The binder covers a lysine-rich helix and its neighboring loops on UPF0751 protein DSY4013 from Desulfitobacterium hafniense, a surface that also presents a histidine and a tryptophan.

Target sequence: MRIAIVGGQNHNQETYGKLLGKTGRVEIHFYDGIPKKHNKRNLEKLIKDVDLVIVILGACSHASMWDTKKAAKKCHKEVLFSRGIGISSIVKQIAGKLAYTA

The starting design, a 92-residue minibinder: SRRFNRYLFAINARLEAVVDELKEVARGNPRLERAADRVEDMFEDAYDLADQTLAAMRRGQRRRARRLEREMYRVLEDAFAEARRLIREGRS

Backbone model:
């Protein structure tokens, strides 16, 4: 499963892999939630290539959240919102999705 | 502030519903579809101003924050007016 995390630019895949354990193979891609310059083409390309989009509330600008929702709707991708910036909260949501799809 | 931020989350559903209706009405009409995209871009512009307003509030720049907030509301009003006009055009 490939996942885009919008607002997780300071996170890394090793930390997520450790917390997720062997629940499933997850490839995580990180996107800056407060980009200095919006590039809607790059956002669309990222979202097209993933199975799930997670938006970290509090780590994304409102403009970035709007653009992410727009791109996800265009590409028919599910968007989940995380209230917590903490990695453990996001991992719980990912684990829930893996259990549902298994 | 937290109140302004909650307001922004509360209005998001209204913006999405307006865009959904506009795009449904514009289906199959390339000119109206492009116009719907422009309305979505106007909503993005409003969110850019909202983000700047929040930044000014955090810095204690009260006059700047009020000016940016007023501009954001003006852009939102223009976007809603344009969307209503396009919906009426697409239904006729």
């Amino acid at each position: 499963m490939r996942i885009a995390i919008v607002g997780g630019q300071n996170h890394n895949q090793e930390t997520y892999g450790k917390l997720l354990g062997k629940t499933g193979r997850v490839e995580i891609h990180f996107y800056d939630g407060i980009p200095k310059k919006h590039n809607k083409r790059n956002l669309e390309k990222l979202i097209k290539d993933v199975d799930l989009v997670i938006v970290i509330l509090g780590a994304c600008s409102h403009a970035s959240m709007w653009d992410t929702k727009k791109a996800a709707k265009k590409c028919h991708k599910e968007v989940l919102f995380s209230r917590g910036i903490g990695i453990s909260s996001i991992v719980k949501q990912i684990a829930g999705k893996l259990a549902y799809t298994a | 502030s937290r109140r302004f931020n909650r307001y922004l989350f509360a209005i998001n559903a209204r913006l999405e519903a307006v865009v959904d209706e506009l795009k449904e009405v514009a289906r199959g009409n390339p000119r109206l579809e492009r116009a719907a995209d422009r309305v979505e871009d106007m909503f993005e512009d409003a969110y850019d101003l909202a983000d700047q307003t929040l930044a000014a509030m955090r810095r204690g720049q009260r006059r700047r924050a009020r000016r940016l907030e007023r501009e954001m509301y003006r852009v939102l009003e223009d976007a809603f007016a344009e969307a209503r006009r396009l919906i009426r055009e697409g239904r006729s």

At the start, the binder's first two helices lay across target His62 and Trp66, with acidic side chains reaching the surrounding lysines. Each trial mutated the running best, and only mutations that improved on it were carried forward. All complexes were modelled, and the binding outcomes are predictions drawn from them, not measurements.

## Trial 1: Y47I/D51S

Y47I/D51S ranked far worse than the starting design. On the binder's second helix, Tyr47 had rested against target His62, Ala63 and Trp66, while binder Asp51 hydrogen-bonded to the target backbone at His62 and Ala63. The variant could not be placed reliably. Shortening both side chains may have undone that fit, but their effects cannot be separated.

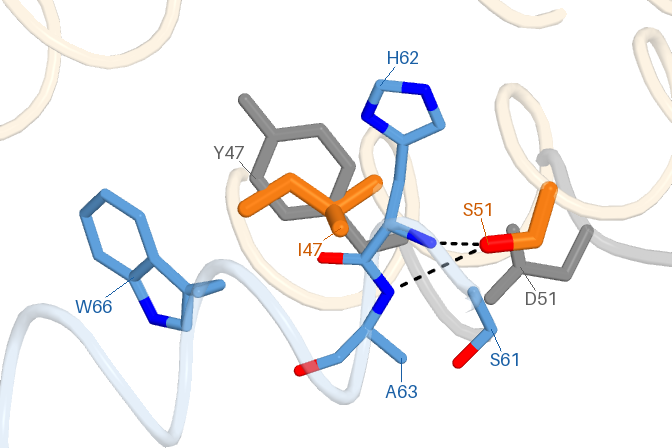
Y47I/D51S beside target Ser61, His62, Ala63 and Trp66, with old side chains gray, new ones orange and target residues blue. The close-ups each come from a single predicted structure, whose polar contacts are dashed; only those that persist from model to model count as bonds in the text.

## Trial 2: N5Q

With N5Q, the modelled interaction got weaker. Asn5, on the binder's first helix, had hydrogen-bonded to target His62, whereas the longer glutamine found no lasting partner. Binder Phe9 also shifted from target His62 and Met65 toward Arg83, which may have contributed.

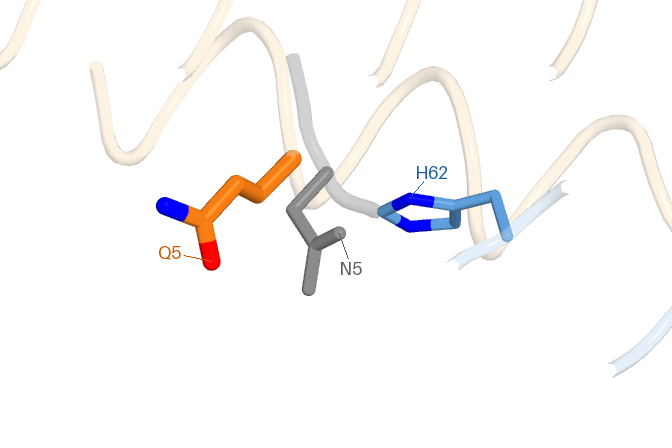
N5Q beside target His62.

## Trial 3: D37W

D37W underperformed by a wide margin in silico. Asp37, on the binder's second helix, had only grazed target Lys70, and the variant's placement was uncertain. Trading a negative charge for a bulky ring may be costly near lysines, but that faint contact does not explain so large a drop.

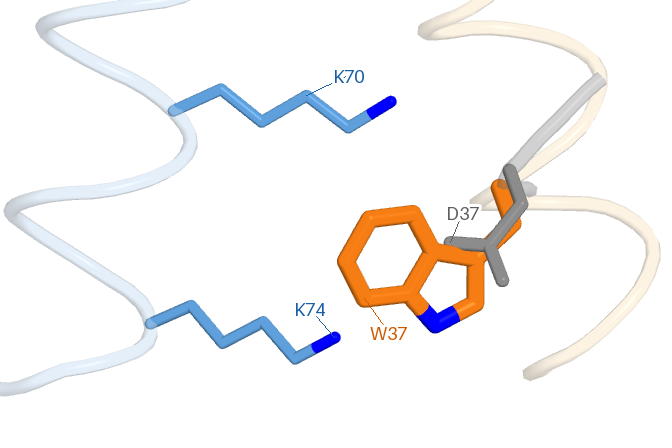
D37W with target Lys70 and Lys74.

## Trial 4: D48F

D48F was predicted to bind more tightly and became the running best. Asp48, on the binder's second helix, had merely brushed target Ala63. Phenylalanine reached Pro35 in a target loop, and the gain probably came from laying an aromatic face against proline's nonpolar ring.

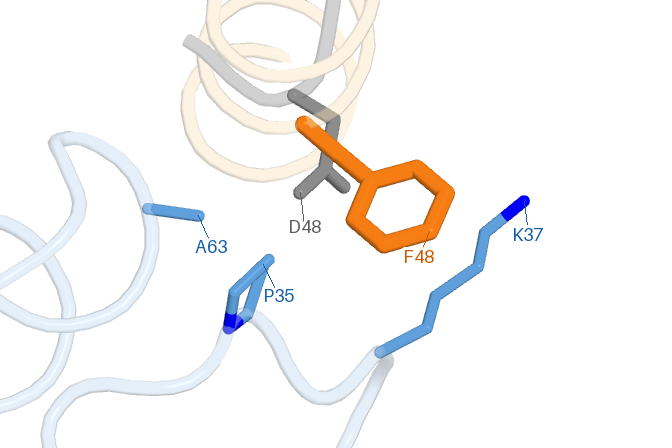
D48F with target Pro35, Lys37 and Ala63.

## Trial 5: E16D/Y47F

E16D/Y47F ranked slightly better, and both mutations were kept. On the binder's first helix, the shorter Asp16 retained the salt bridge to target Lys69 but no longer touched Trp66. Binder Phe47 met the same residues as tyrosine, suggesting that the hydroxyl was dispensable. Neither mutation can be credited alone.

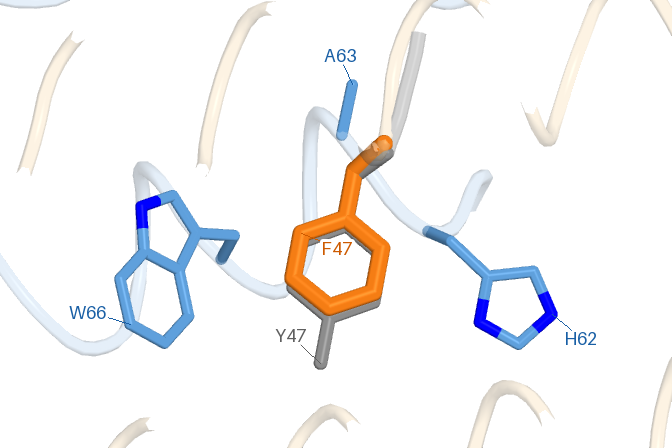
Y47F with target His62, Ala63 and Trp66.

## Trial 6: F48E

F48E weakened the modelled interaction. In the running best, binder Phe48 lay along target Pro35, Lys36 and Lys37; glutamate only skimmed target Ala63. Despite its lysines, this loop seems to prefer a broad nonpolar partner at binder position 48, where both acidic residues trailed phenylalanine.

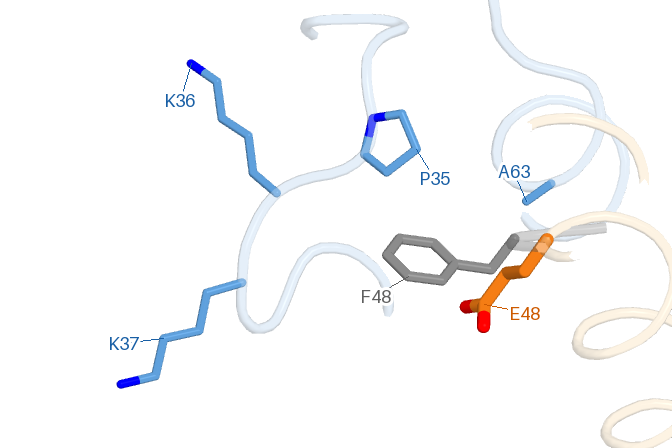
F48E with target Pro35, Lys36, Lys37 and Ala63.

## Trial 7: N5Q

N5Q, now made on the updated running best, ranked about the same. Binder Asn5's hydrogen bond to target His62 gave way to a glancing contact, but this time binder Phe9 kept its partners. The cost of losing that bond may depend on the surrounding interface. Asparagine stayed.

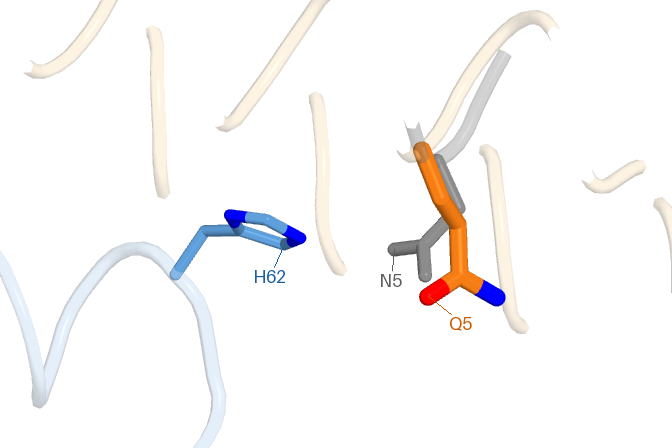
N5Q next to target His62.

## Trial 8: L8S/D51F

L8S/D51F was predicted to bind far more weakly. Binder Leu8 and Asp51 had met target His62 from separate helices, and the variant had no trustworthy placement. Serine offers little nonpolar surface, and phenylalanine cannot replace aspartate's hydrogen bonds to the target backbone, so either could be responsible.

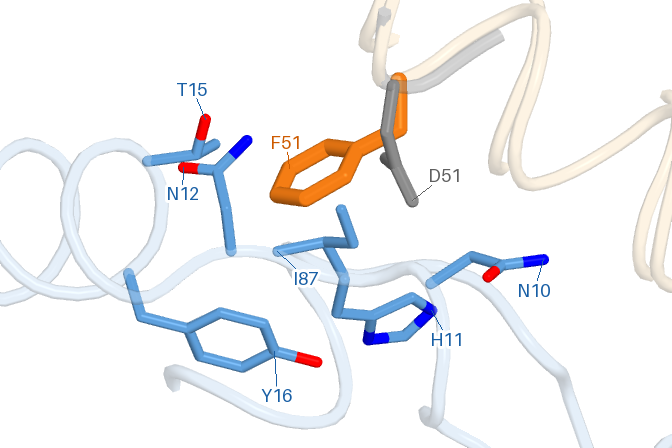
D51F, with the old binder laid onto the new pose, near target Asn10, His11, Asn12, Thr15, Tyr16 and Ile87.

## Trial 9: N5T/F43W

The modelled interaction got much weaker with N5T/F43W. Binder Thr5 lacked the hydrogen bond to target His62, while binder Trp43 still leaned on target Trp66, as phenylalanine had. Binder Phe9 lost target Leu57 and His62, and binder Glu40 lost its backbone hydrogen bond to Trp66. The larger ring or the branched threonine may have shifted how the helices sat.

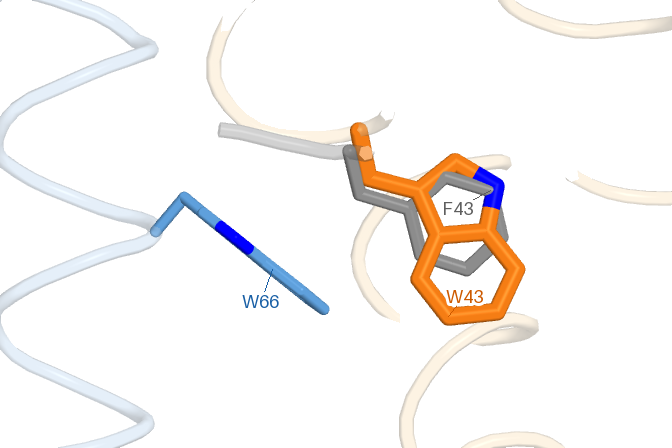
F43W beside target Trp66.

## Trial 10: K23D/E44S

K23D/E44S outperformed the running best in silico and replaced it. On the binder's first helix, Lys23 had lacked a consistent partner, whereas Asp23 formed a salt bridge with target Lys73. On the second, Glu44 had touched target Trp66 but sat near the negatively charged Asp67; serine hydrogen-bonded to that aspartate instead. Both mutations plausibly improved the charge match, though neither was tested alone.

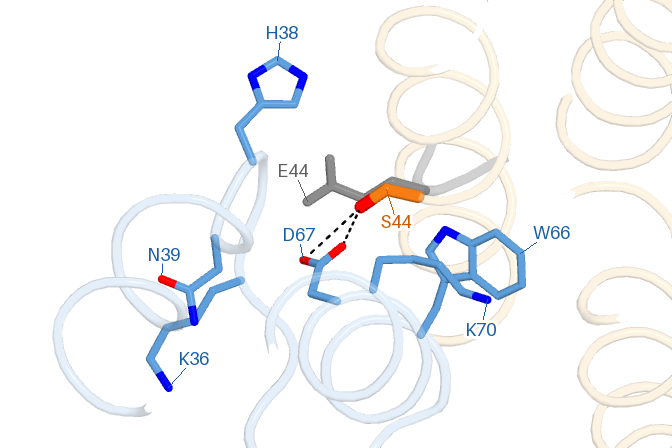
E44S among target Lys36, His38, Asn39, Trp66, Asp67 and Lys70.

## Trial 11: D20Y/F43M

D20Y/F43M left the ranking essentially unchanged and was not kept. Binder Tyr20 gave up aspartate's salt bridge to target Lys73, but binder Glu40 gained one to that lysine, perhaps compensating. Binder Met43 stayed against target Trp66, suggesting that a flexible nonpolar chain can stand in for the ring.

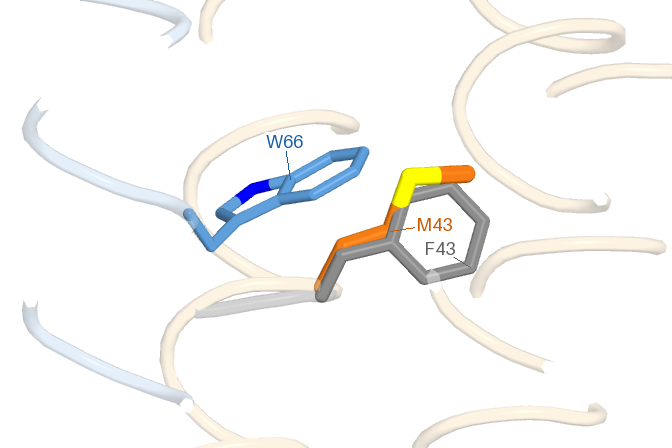
F43M beside target Trp66.

## Trial 12: D20Y/D51M

D20Y/D51M ranked far worse. Binder Asp20 had paired with target Lys73, and binder Asp51 with the target backbone; without them, no dependable arrangement emerged. Because D20Y was tolerated in the previous pair, suspicion falls on Met51, which is poorly suited to those backbone hydrogen bonds, although it was not tested alone.

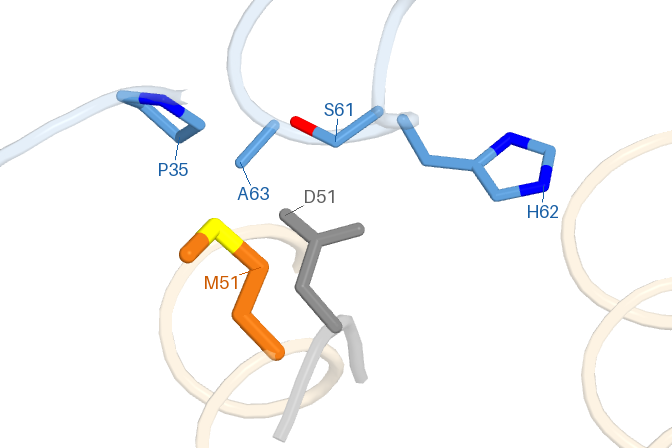
D51M with target Pro35, Ser61, His62 and Ala63.

## Trial 13: L8E/S44V

Predicted binding was far weaker with L8E/S44V. Binder Leu8, a nonpolar neighbor of target His62, became charged, and binder Ser44 lost the hydroxyl suited to hydrogen bonding with target Asp67. Either change could have hurt, and the modelled complex was too uncertain to reveal new contacts.

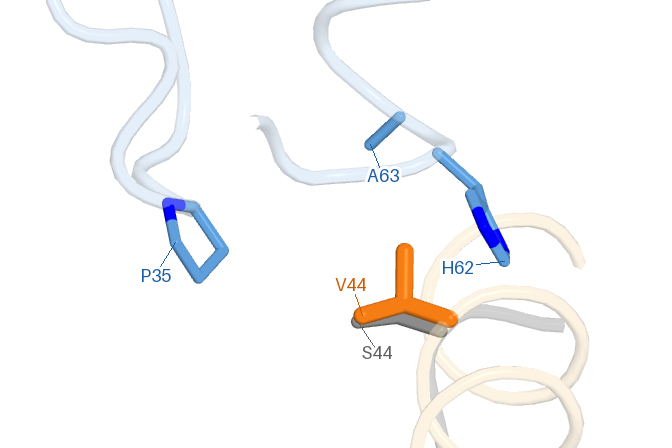
S44V, with the old binder laid onto the new pose, near target Pro35, His62 and Ala63.

## Trial 14: L15Q/F47Y

L15Q/F47Y underperformed in silico. Binder Gln15 still touched target Trp66, and binder Tyr47 kept phenylalanine's partners. However, binder Asn5 and Phe9 lost their contacts with target His62. A polar amide in place of leucine may have unsettled the first helix, though the restored tyrosine could also have contributed.

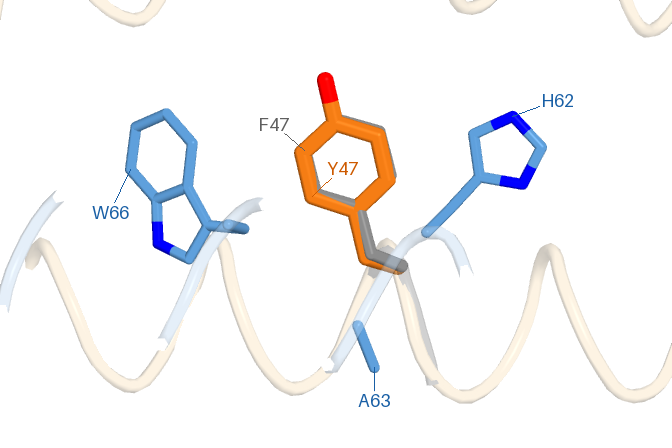
F47Y with target His62, Ala63 and Trp66.

## Trial 15: F47K

F47K ranked level with the running best, so phenylalanine stayed. Binder Lys47 still lay against target His62, Ala63 and Trp66, presumably using its long hydrocarbon stem in place of the ring. Binder Asn12 lost its contacts with target Met65 and Lys69 at no evident net cost.

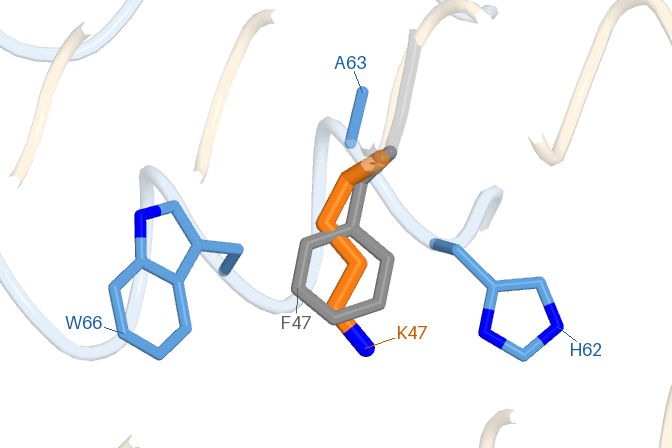
F47K with target His62, Ala63 and Trp66.

## Trial 16: F9Q/D16Y

F9Q/D16Y was predicted to bind more weakly. Binder Phe9 had nestled among target Leu57, His62 and Met65, none of which glutamine held. Binder Tyr16 touched target Trp66 and hydrogen-bonded to Lys69, but gave up aspartate's salt bridges to target Lys69 and Lys70. Lost nonpolar contact, lost charge pairing or both could explain the result.

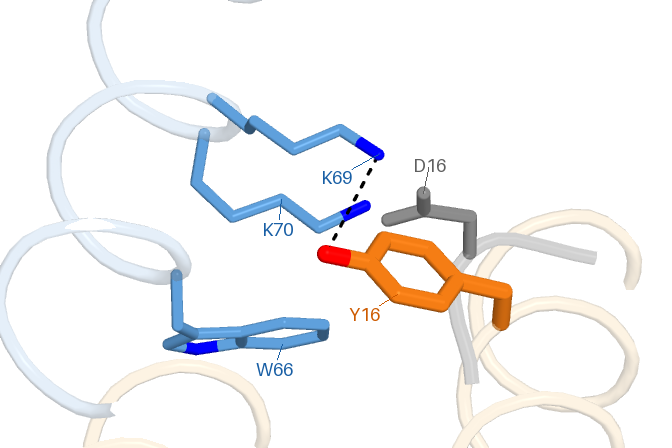
D16Y with target Trp66, Lys69 and Lys70.

## What the predictions favor

The overall best came from trial 10 and carried E16D/K23D/E44S/Y47F/D48F. It ranked far better than the start, with a confidently predicted interface.

Final sequence: SRRFNRYLFAINARLDAVVDELDEVARGNPRLERAADRVEDMFSDAFFLADQTLAAMRRGQRRRARRLEREMYRVLEDAFAEARRLIREGRS

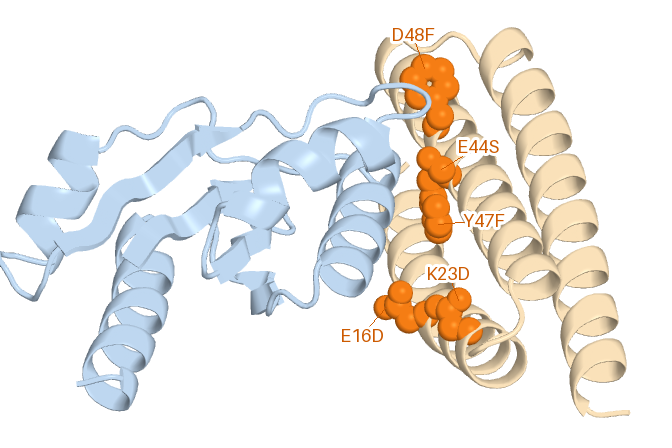
The final complex, with the target pale blue, the binder pale orange and side chains that differ from the start as orange spheres.

The predictions favor a nonpolar center: binder Leu8 and Phe9 around target His62, binder Leu15, Val19 and Phe43 around target Trp66, and binder Phe47 spanning both. Position 47 also accepted lysine, and position 43 accepted methionine in a paired change. Binder Phe48, against the target's Pro35 loop, gave the only gain traced to a single mutation.

Around that center, they favor matched polar groups. Binder Asp51 hydrogen-bonded to the target backbone, and every variant replacing it ranked far worse, though always with a second mutation. Binder Asn5 and Ser44 hydrogen-bonded to target His62 and Asp67, respectively. Acids at binder positions 16, 20, 23, 37, 40 and 41 met the target's lysines and arginine.

On the binder, the predictions argue against an acid at 48 or tryptophan at 37. Less directly, they discourage replacing Asp51, putting polar residues at 8, 9 or 15, enlarging position 43 to tryptophan, or placing a negative charge beside target Asp67.